Q: The target is a DUF302 domain-containing protein: MKRFLVAAAMTLTALPALASDDDIIKVKSTSDVATTMDRLEAAVTGAGATVFARVDHAAGAASVDLALDPSQVLIFGNPKMGTAAMQDDPLAGLFLPMKVLVYQDGAGATWLAYQDPEDMFDDTGINDDADYIKRMTGALGKLTGVAAGQ

The starting minibinder is: SEEAKLLDIHVEYLFGFAFKIDLENPDDSEDEIKAKFLVQALAKFDKDLPGFSDATKNSVISKAFEYYKRYKAQ

Predicted complex (target, then binder):
């Protein structure tokens, strides 16, 4: 499975290697934050993953009388992949379950963002070639791409 | 409309489901995945969203599988 490339418009074209170091992968959405979250949650649930939480950061800000543009996180996982990673190194539990942020930027565009699984476990004993890393990378790319309306 | 939004979201759900079938059956051809998907997706549609016409169900299911094919090729 080929690695998804960082396609964010803010990526410096002269520094593709920096895109691979602890990179946040961003996918531009054709819908607003709430709709993009609904699409993502549906795709994740259809794929058989467990949704642990849907966090609304803007609602949190509003609860303390602060303004924040729409921003939500979907927290979800697949026990087969997550357990395999934590069996290889318990430190994997710091980075799991998987999370996707959906947020509106300062120009009003909506993005999905997630940590590249190939970089997620760099400070652990986990091998970058592990099957679950490849599966996480492919799954996140496909699920965020379809939720984005691409 | 609320109905159109519900159907659009169900396309996303069924896309995820096609992906799940693919992951569970790594040696299956696309035709074998499609056959499994069509049967199971119809059953899920009828369970989750009863009362839609066959034409509507087939349109949603077909659209979800076209998304699966697009992203599988990438």
């Amino acid at each position: 499975m080929k690695r998804f490339l960082v396609a964010a418009a803010m990526t410096l074209t002269a520094l593709p290697a920096l895109a691979s170091d602890d990179d946040i992968i961003k996918v531009k959405s054709t819908s607003d934050v709430a709709t993009t979250m609904d699409r993502l949650e549906a795709a994740v649930t259809g794929a058989g993953a467990t949704v642990f939480a849907r966090v609304d950061h803007a609602a949190g800000a509003a609860s303390v009388d602060l303004a924040l543009d729409p921003s939500q996180v979907l927290i979800f996982g697949n026990p087969k992949m997550g357990t395999a990673a934590m069996q290889d190194d318990p430190l994997a539990g710091l980075f799991l379950p998987m999370k996707v942020l959906v947020y509106q930027d300062g120009a009003g565009a909506t993005w999905l963002a997630y940590q590249d699984p190939e970089d997620m476990f760099d400070d652990t004993g986990i091998n970058d070639d592990a099957d679950y890393i490849k599966r996480m990378t492919g799954a996140l790319g496909k699920l965020t791409g379809v939720a984005a309306g691409q | 409309s609320e109905e159109a939004k519900l159907l659009d979201i169900h396309v996303e759900y069924l896309f995820g489901f096609a992906f799940k079938i693919d992951l569970e059956n790594p040696d299956d051809s696309e035709d074998e995945i499609k056959a499994k998907f069509l049967v199971q997706a119809l059953a899920k549609f009828d369970k989750d969203l009863p009362g839609f016409s066959d034409a509507t169900k087939n349109s949603v299911i077909s659209k979800a599988f076209e998304y699966y094919k697009r992203y599988k090729a990438q």

A: All structures and binding outcomes here are computed predictions, not measurements.

Q: In binder helix 1, D8 grazes target R39, Y13 rests on target A42, T45 and G46, and F19 on target A139 and K142. Is the D8L, Y13Q, F19L variant a predicted improvement?

A: No, it's a large step backward, so the start remains the parent. No reliable bound pose emerges. Losing two aromatic rings may remove important packing, but the mutations' effects can't be separated.

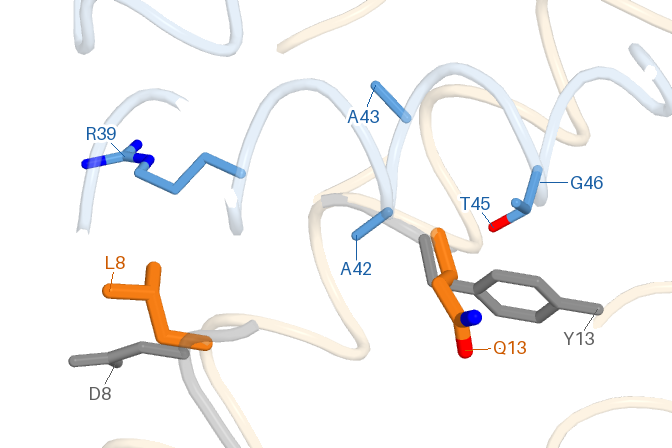
Y13Q and D8L near target R39, A42, T45 and G46, with old side chains gray, new ones orange and target residues blue. Throughout, dashed lines are the polar contacts of just the one model drawn; the text follows the consensus of the predictions, so the two can differ.

Q: In helix 1, E12 touches target R39 and V146, and F17 shares a backbone hydrogen bond with target G46. In helix 3, Y71 touches target V146 and hydrogen-bonds to the G145 and Q150 backbones. Does the E12A, F17L, Y71I variant hold on more tightly?

A: Seemingly yes, by a large predicted margin, and it becomes the parent. A12 still touches R39, L17 keeps the backbone bond, I71 meets target K142, and binder Y67 takes over bonding to G145 and Q150. Smaller side chains may let the helices settle better, though no single mutation can be credited.

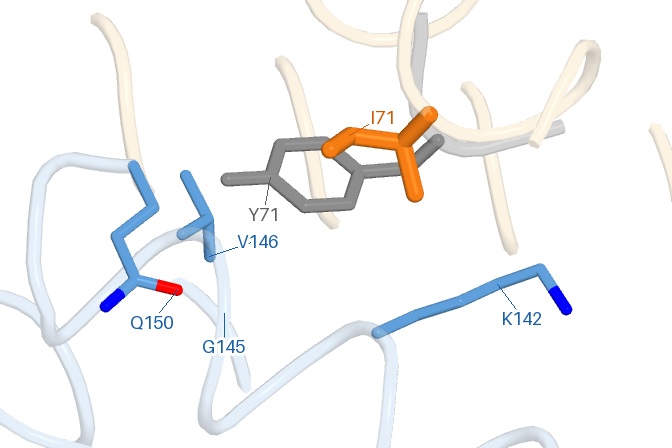
Y71I beside target K142, G145, V146 and Q150.

Q: Binder K20, in helix 1, lies against target A47. Would K20R tighten or loosen the grip?

A: Neither, the predictions suggest. R20 also touches A47, so one long, positive side chain apparently substitutes for another. The parent keeps K20.

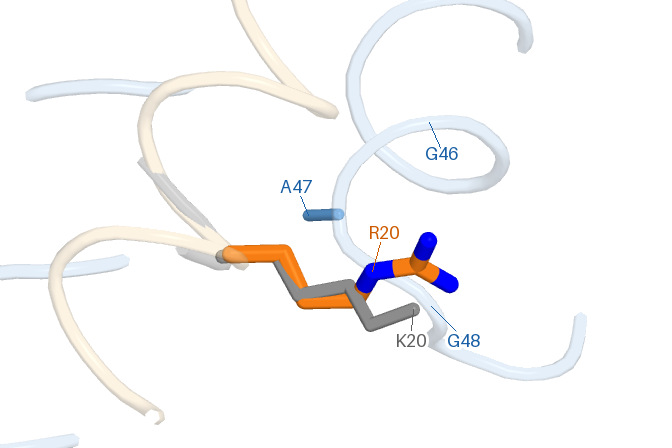
K20R near target G46, A47 and G48.

Q: Binder A12 touches target R39. Should A12L be avoided?

A: Not necessarily; it's predicted to be neutral, and isn't kept. L12 also reaches target V146, but binder F15 loses target K142 and Y67 loses its bond to target G145. Gains and losses may cancel.

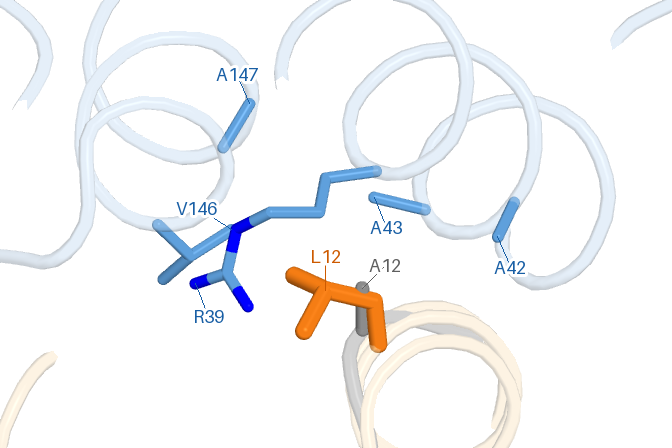
A12L among target R39, A42, A43 and V146.

Q: Binder L17 bonds to target G46, backbone to backbone. What happens to binding with L17Y?

A: Predicted binding deteriorates, so leucine stays. The bond survives and binder K20 gains contact with target G48, so the contacts don't explain the drop.

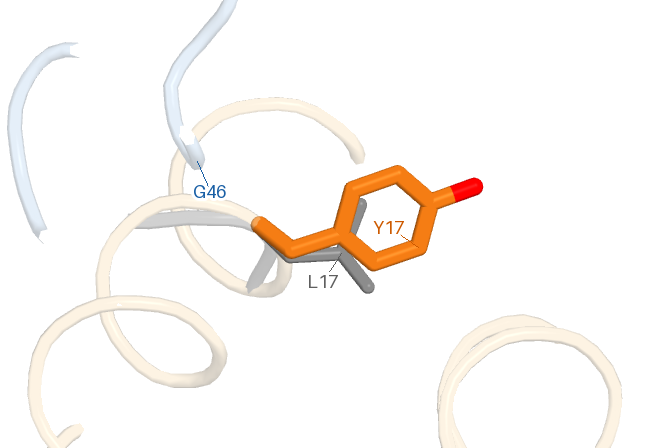
L17Y beside target G46.

Q: In this parent, D8 forms a salt bridge with target R39, A12 touches that arginine, and L17 bonds to target G46. Is the D8T, A12V, L17M variant an improvement?

A: No, it's a predicted step backward. V12 adds target A42, A43 and V146, and M17 keeps the backbone bond, but T8 only brushes R39 and binder Y67 loses its G145 bond. Replacing the aspartate may outweigh the extra packing, though this variant doesn't isolate it.

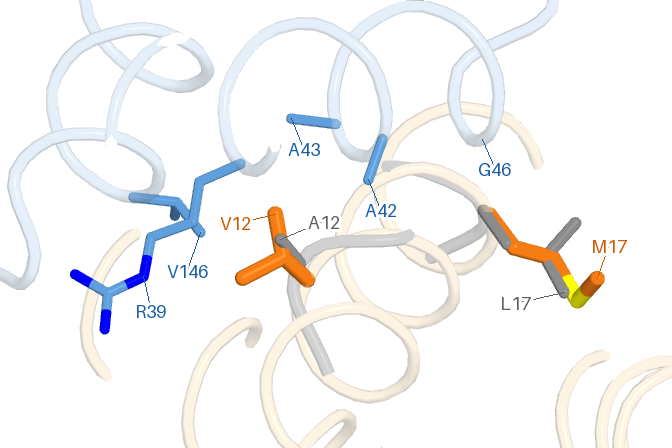
A12V and L17M with target R39, A42, A43, G46 and V146.

Q: Binder I9, in helix 1, touches target D38, Y13 covers target A42, T45 and G46, and Y67 bonds to the target backbone at G145, V146 and Q150. Does the I9G, Y13M, Y67W variant hold on more tightly?

A: Seemingly not; its modelled grip loosens greatly. G9 merely grazes A42, M13 loses G46, and W67 lies against target V146, G149 and Q150 without those bonds. Thinner packing and a helix-destabilizing glycine could both contribute.

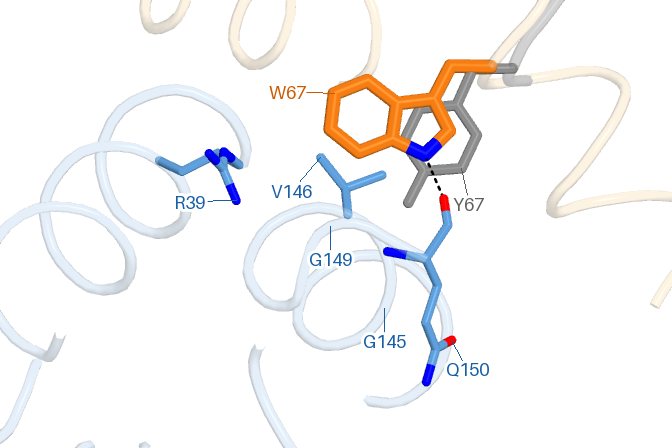
Y67W near target G145, V146, G149 and Q150.

Q: The unchanged parent has I9 on target D38, A12 on target R39 and L17 bonded to target G46. Would I9H, A12G and L17Y together tighten or loosen the grip?

A: Loosen it sharply, by prediction, leaving no dependable pose. L17Y is already unfavorable alone, and a more polar residue at 9 and a flexible glycine at 12 may add to the cost.

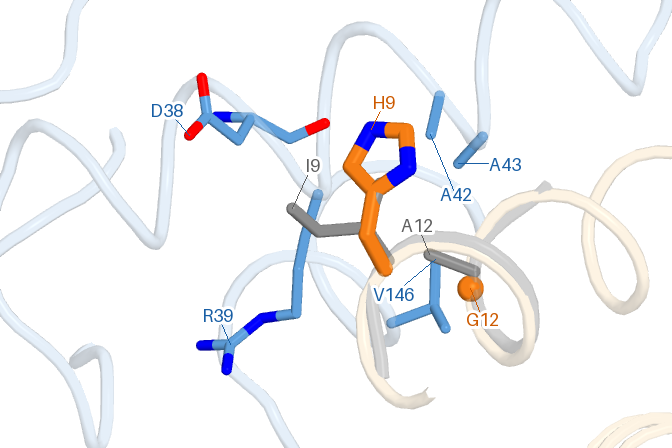
I9H and A12G, overlaid on the parent's pose, near target D38, R39 and A42.

Q: Binder G16, in helix 1, only skims target A43, G46 and A47. Should G16M be avoided?

A: Not necessarily; it's computed to be neutral, and glycine stays. M16 packs against all three, plus target K142 and L143. However, binder F15, F19 and Y67 give up some contact, suggesting that methionine fits at a cost elsewhere.

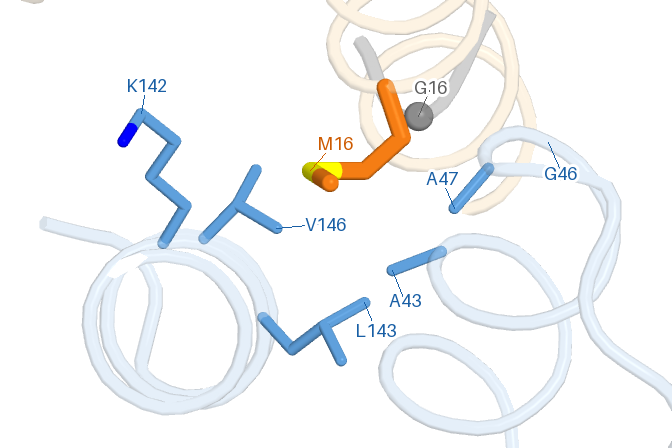
G16M among target A43, G46, A47, K142 and L143.

Q: Binder D8 pairs with target R39. What happens to binding with D8A?

A: It is expected to deteriorate. A8 hardly reaches R39, and a methyl group probably makes a poor replacement for a polar group beside that positive charge.

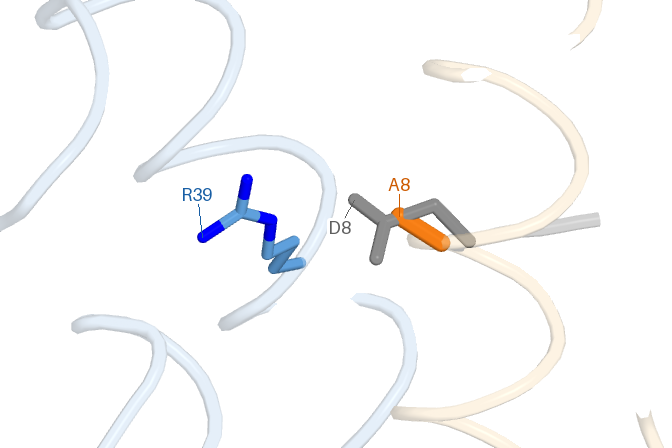
D8A beside target R39.

Q: Binder F19 rests on target A139 and K142. Is the F19V variant an improvement over the parent?

A: No, it's predicted to be on par, and isn't carried forward. V19 keeps only K142, while binder L23 picks up target R135 and I9 picks up target R39. The ring seems dispensable, perhaps because other contacts compensate.

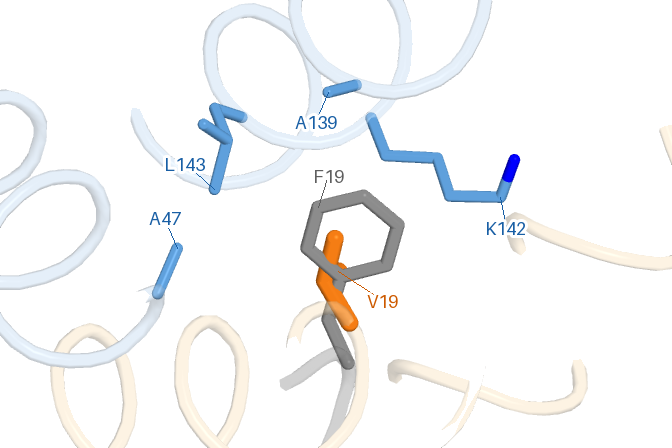
F19V near target A47, A139, K142 and L143.

Q: Binder D8 pairs with target R39, F15 in helix 1 lies on target K142 and V146, and G16 skims target A43, G46 and A47. Does the D8E, F15L, G16E variant hold on more tightly?

A: Seemingly not; its predicted grip is far looser, with no trustworthy pose. Since methionine is tolerated at 16, burying a charge there may matter more than size, but the other mutations could also be responsible.

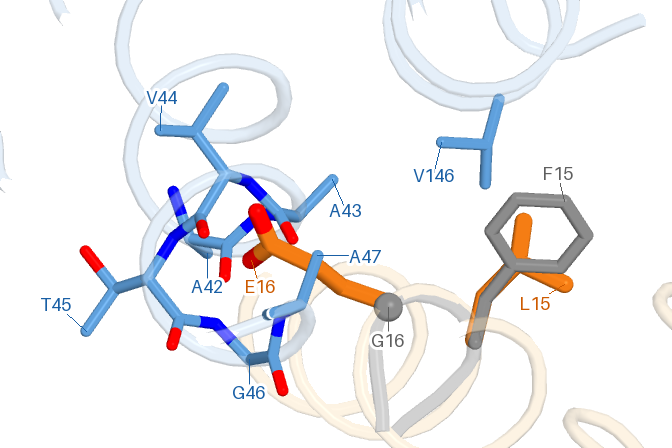
F15L and G16E, overlaid on the parent's pose, near target A43, G46, A47 and V146.

Q: Binder I9, L17 and K20 meet target D38, G46 and A47, respectively. Would I9L, L17K and K20L together tighten or loosen the grip?

A: Loosen it, according to the predictions. L9 adds target R39, K17 keeps the backbone bond and leans on G46, and L20 still meets A47. Binder Y67 loses its G145 bond, but that also happens in neutral variants, so the cause is unclear.

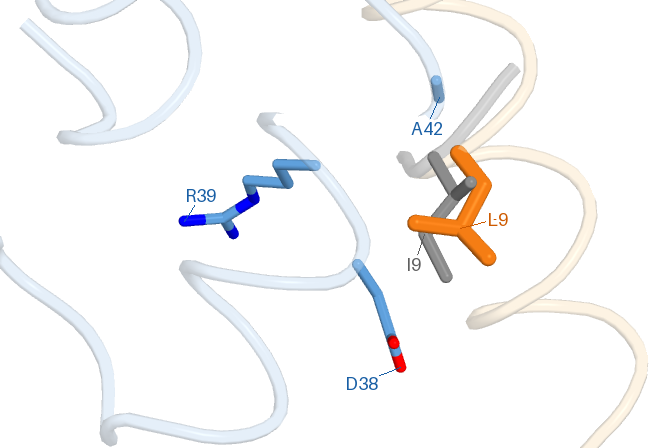
I9L beside target D38, R39 and A42.

Q: The parent still has its salt bridge from D8 to target R39. Should D8Y be avoided?

A: Yes, predicted binding drops steeply. Y8 hydrogen-bonds to target S31, touches target T35 and R39, and bonds to R39 through its own backbone. Despite these contacts, a bulky ring seems ill-suited to the aspartate's place.

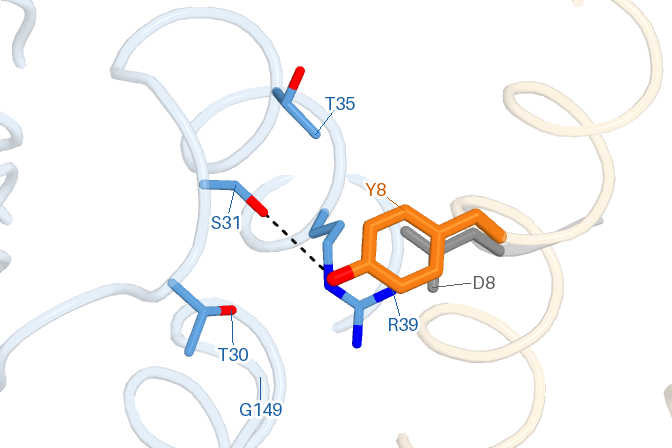
D8Y among target S31, T35 and R39.

Q: What happens to binding when that same partner of target R39 undergoes D8N?

A: Modelled binding stays level, and D8 is retained. N8 scarcely touches R39, so the salt bridge appears nonessential. Given that alanine and tyrosine fare worse, aspartate-like size and polarity may count for more than charge.

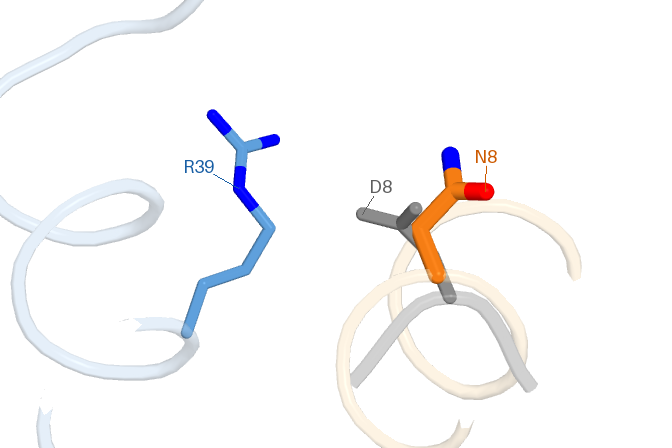
D8N beside target R39.

Q: Binder Y67 lies against target V146 and Q150, bonding to their backbones and that of G145. Is the Y67S variant an improvement?

A: Yes, a predicted improvement, and it becomes the parent. S67 only brushes V146 and Q150, but binder I71 gains target G145 and V146, and I9 gains target R39. Removing the ring may let helix 3 pack better, outweighing the lost hydrogen bonds.

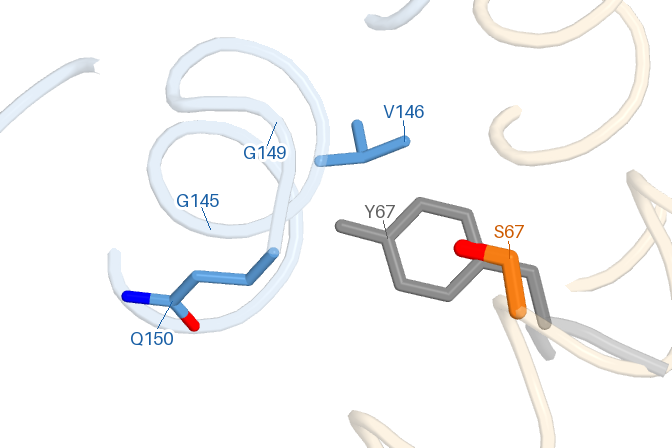
Y67S near target G145, V146, G149 and Q150.

Q: Binder R70, in helix 3, hydrogen-bonds to the backbone of target Q150. Does the R70Q variant hold on more tightly?

A: Seemingly not; its predicted grip stays similar, and R70 remains. Q70 makes no consistent target contact, suggesting that a bond to the possibly mobile chain end is worth little.

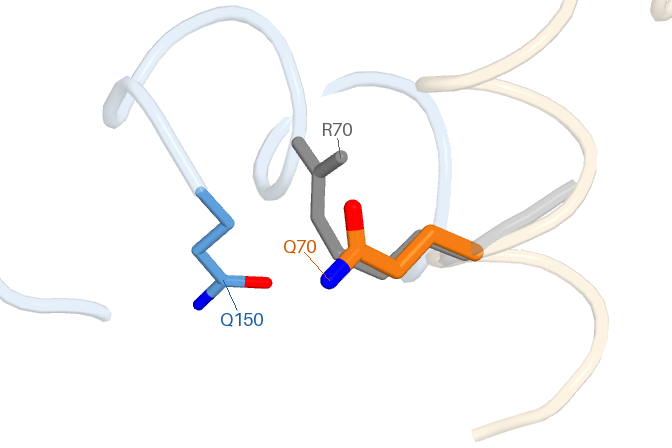
R70Q beside target Q150.

Q: Which design ranks best overall?

A: The one carrying E12A, F17L, Y67S and Y71I, predicted to bind far better than the start: SEEAKLLDIHVAYLFGLAFKIDLENPDDSEDEIKAKFLVQALAKFDKDLPGFSDATKNSVISKAFESYKRIKAQ

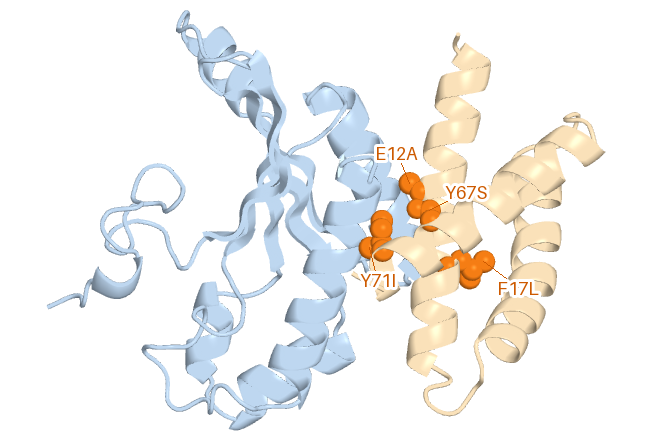
The final complex, with the target pale blue, the binder pale orange and side chains that differ from the start as orange spheres.

Q: What does this target want from a binder?

A: The predictions favor largely nonpolar packing from helix 1: I9 on target D38 and R39, Y13 on target A42, T45 and G46, and F15 on target K142 and V146, though none of these is mutated alone. They prefer a short polar aspartate or asparagine at 8, and leucine over tyrosine at 17, whose backbone bonds to target G46. In helix 3, they favor a small serine at 67, with hydrophobic I71 against target K142, G145, V146 and Q150.

Binder positions 12, 16, 19, 20 and 70 each tolerate a substitution without predicted gain. The predictions argue against alanine or tyrosine at 8 and, less certainly because the mutations come in groups, against glycine at 9 or 12, glutamate at 16 and losing the ring at 13. Extra contacts alone don't reliably improve predicted binding.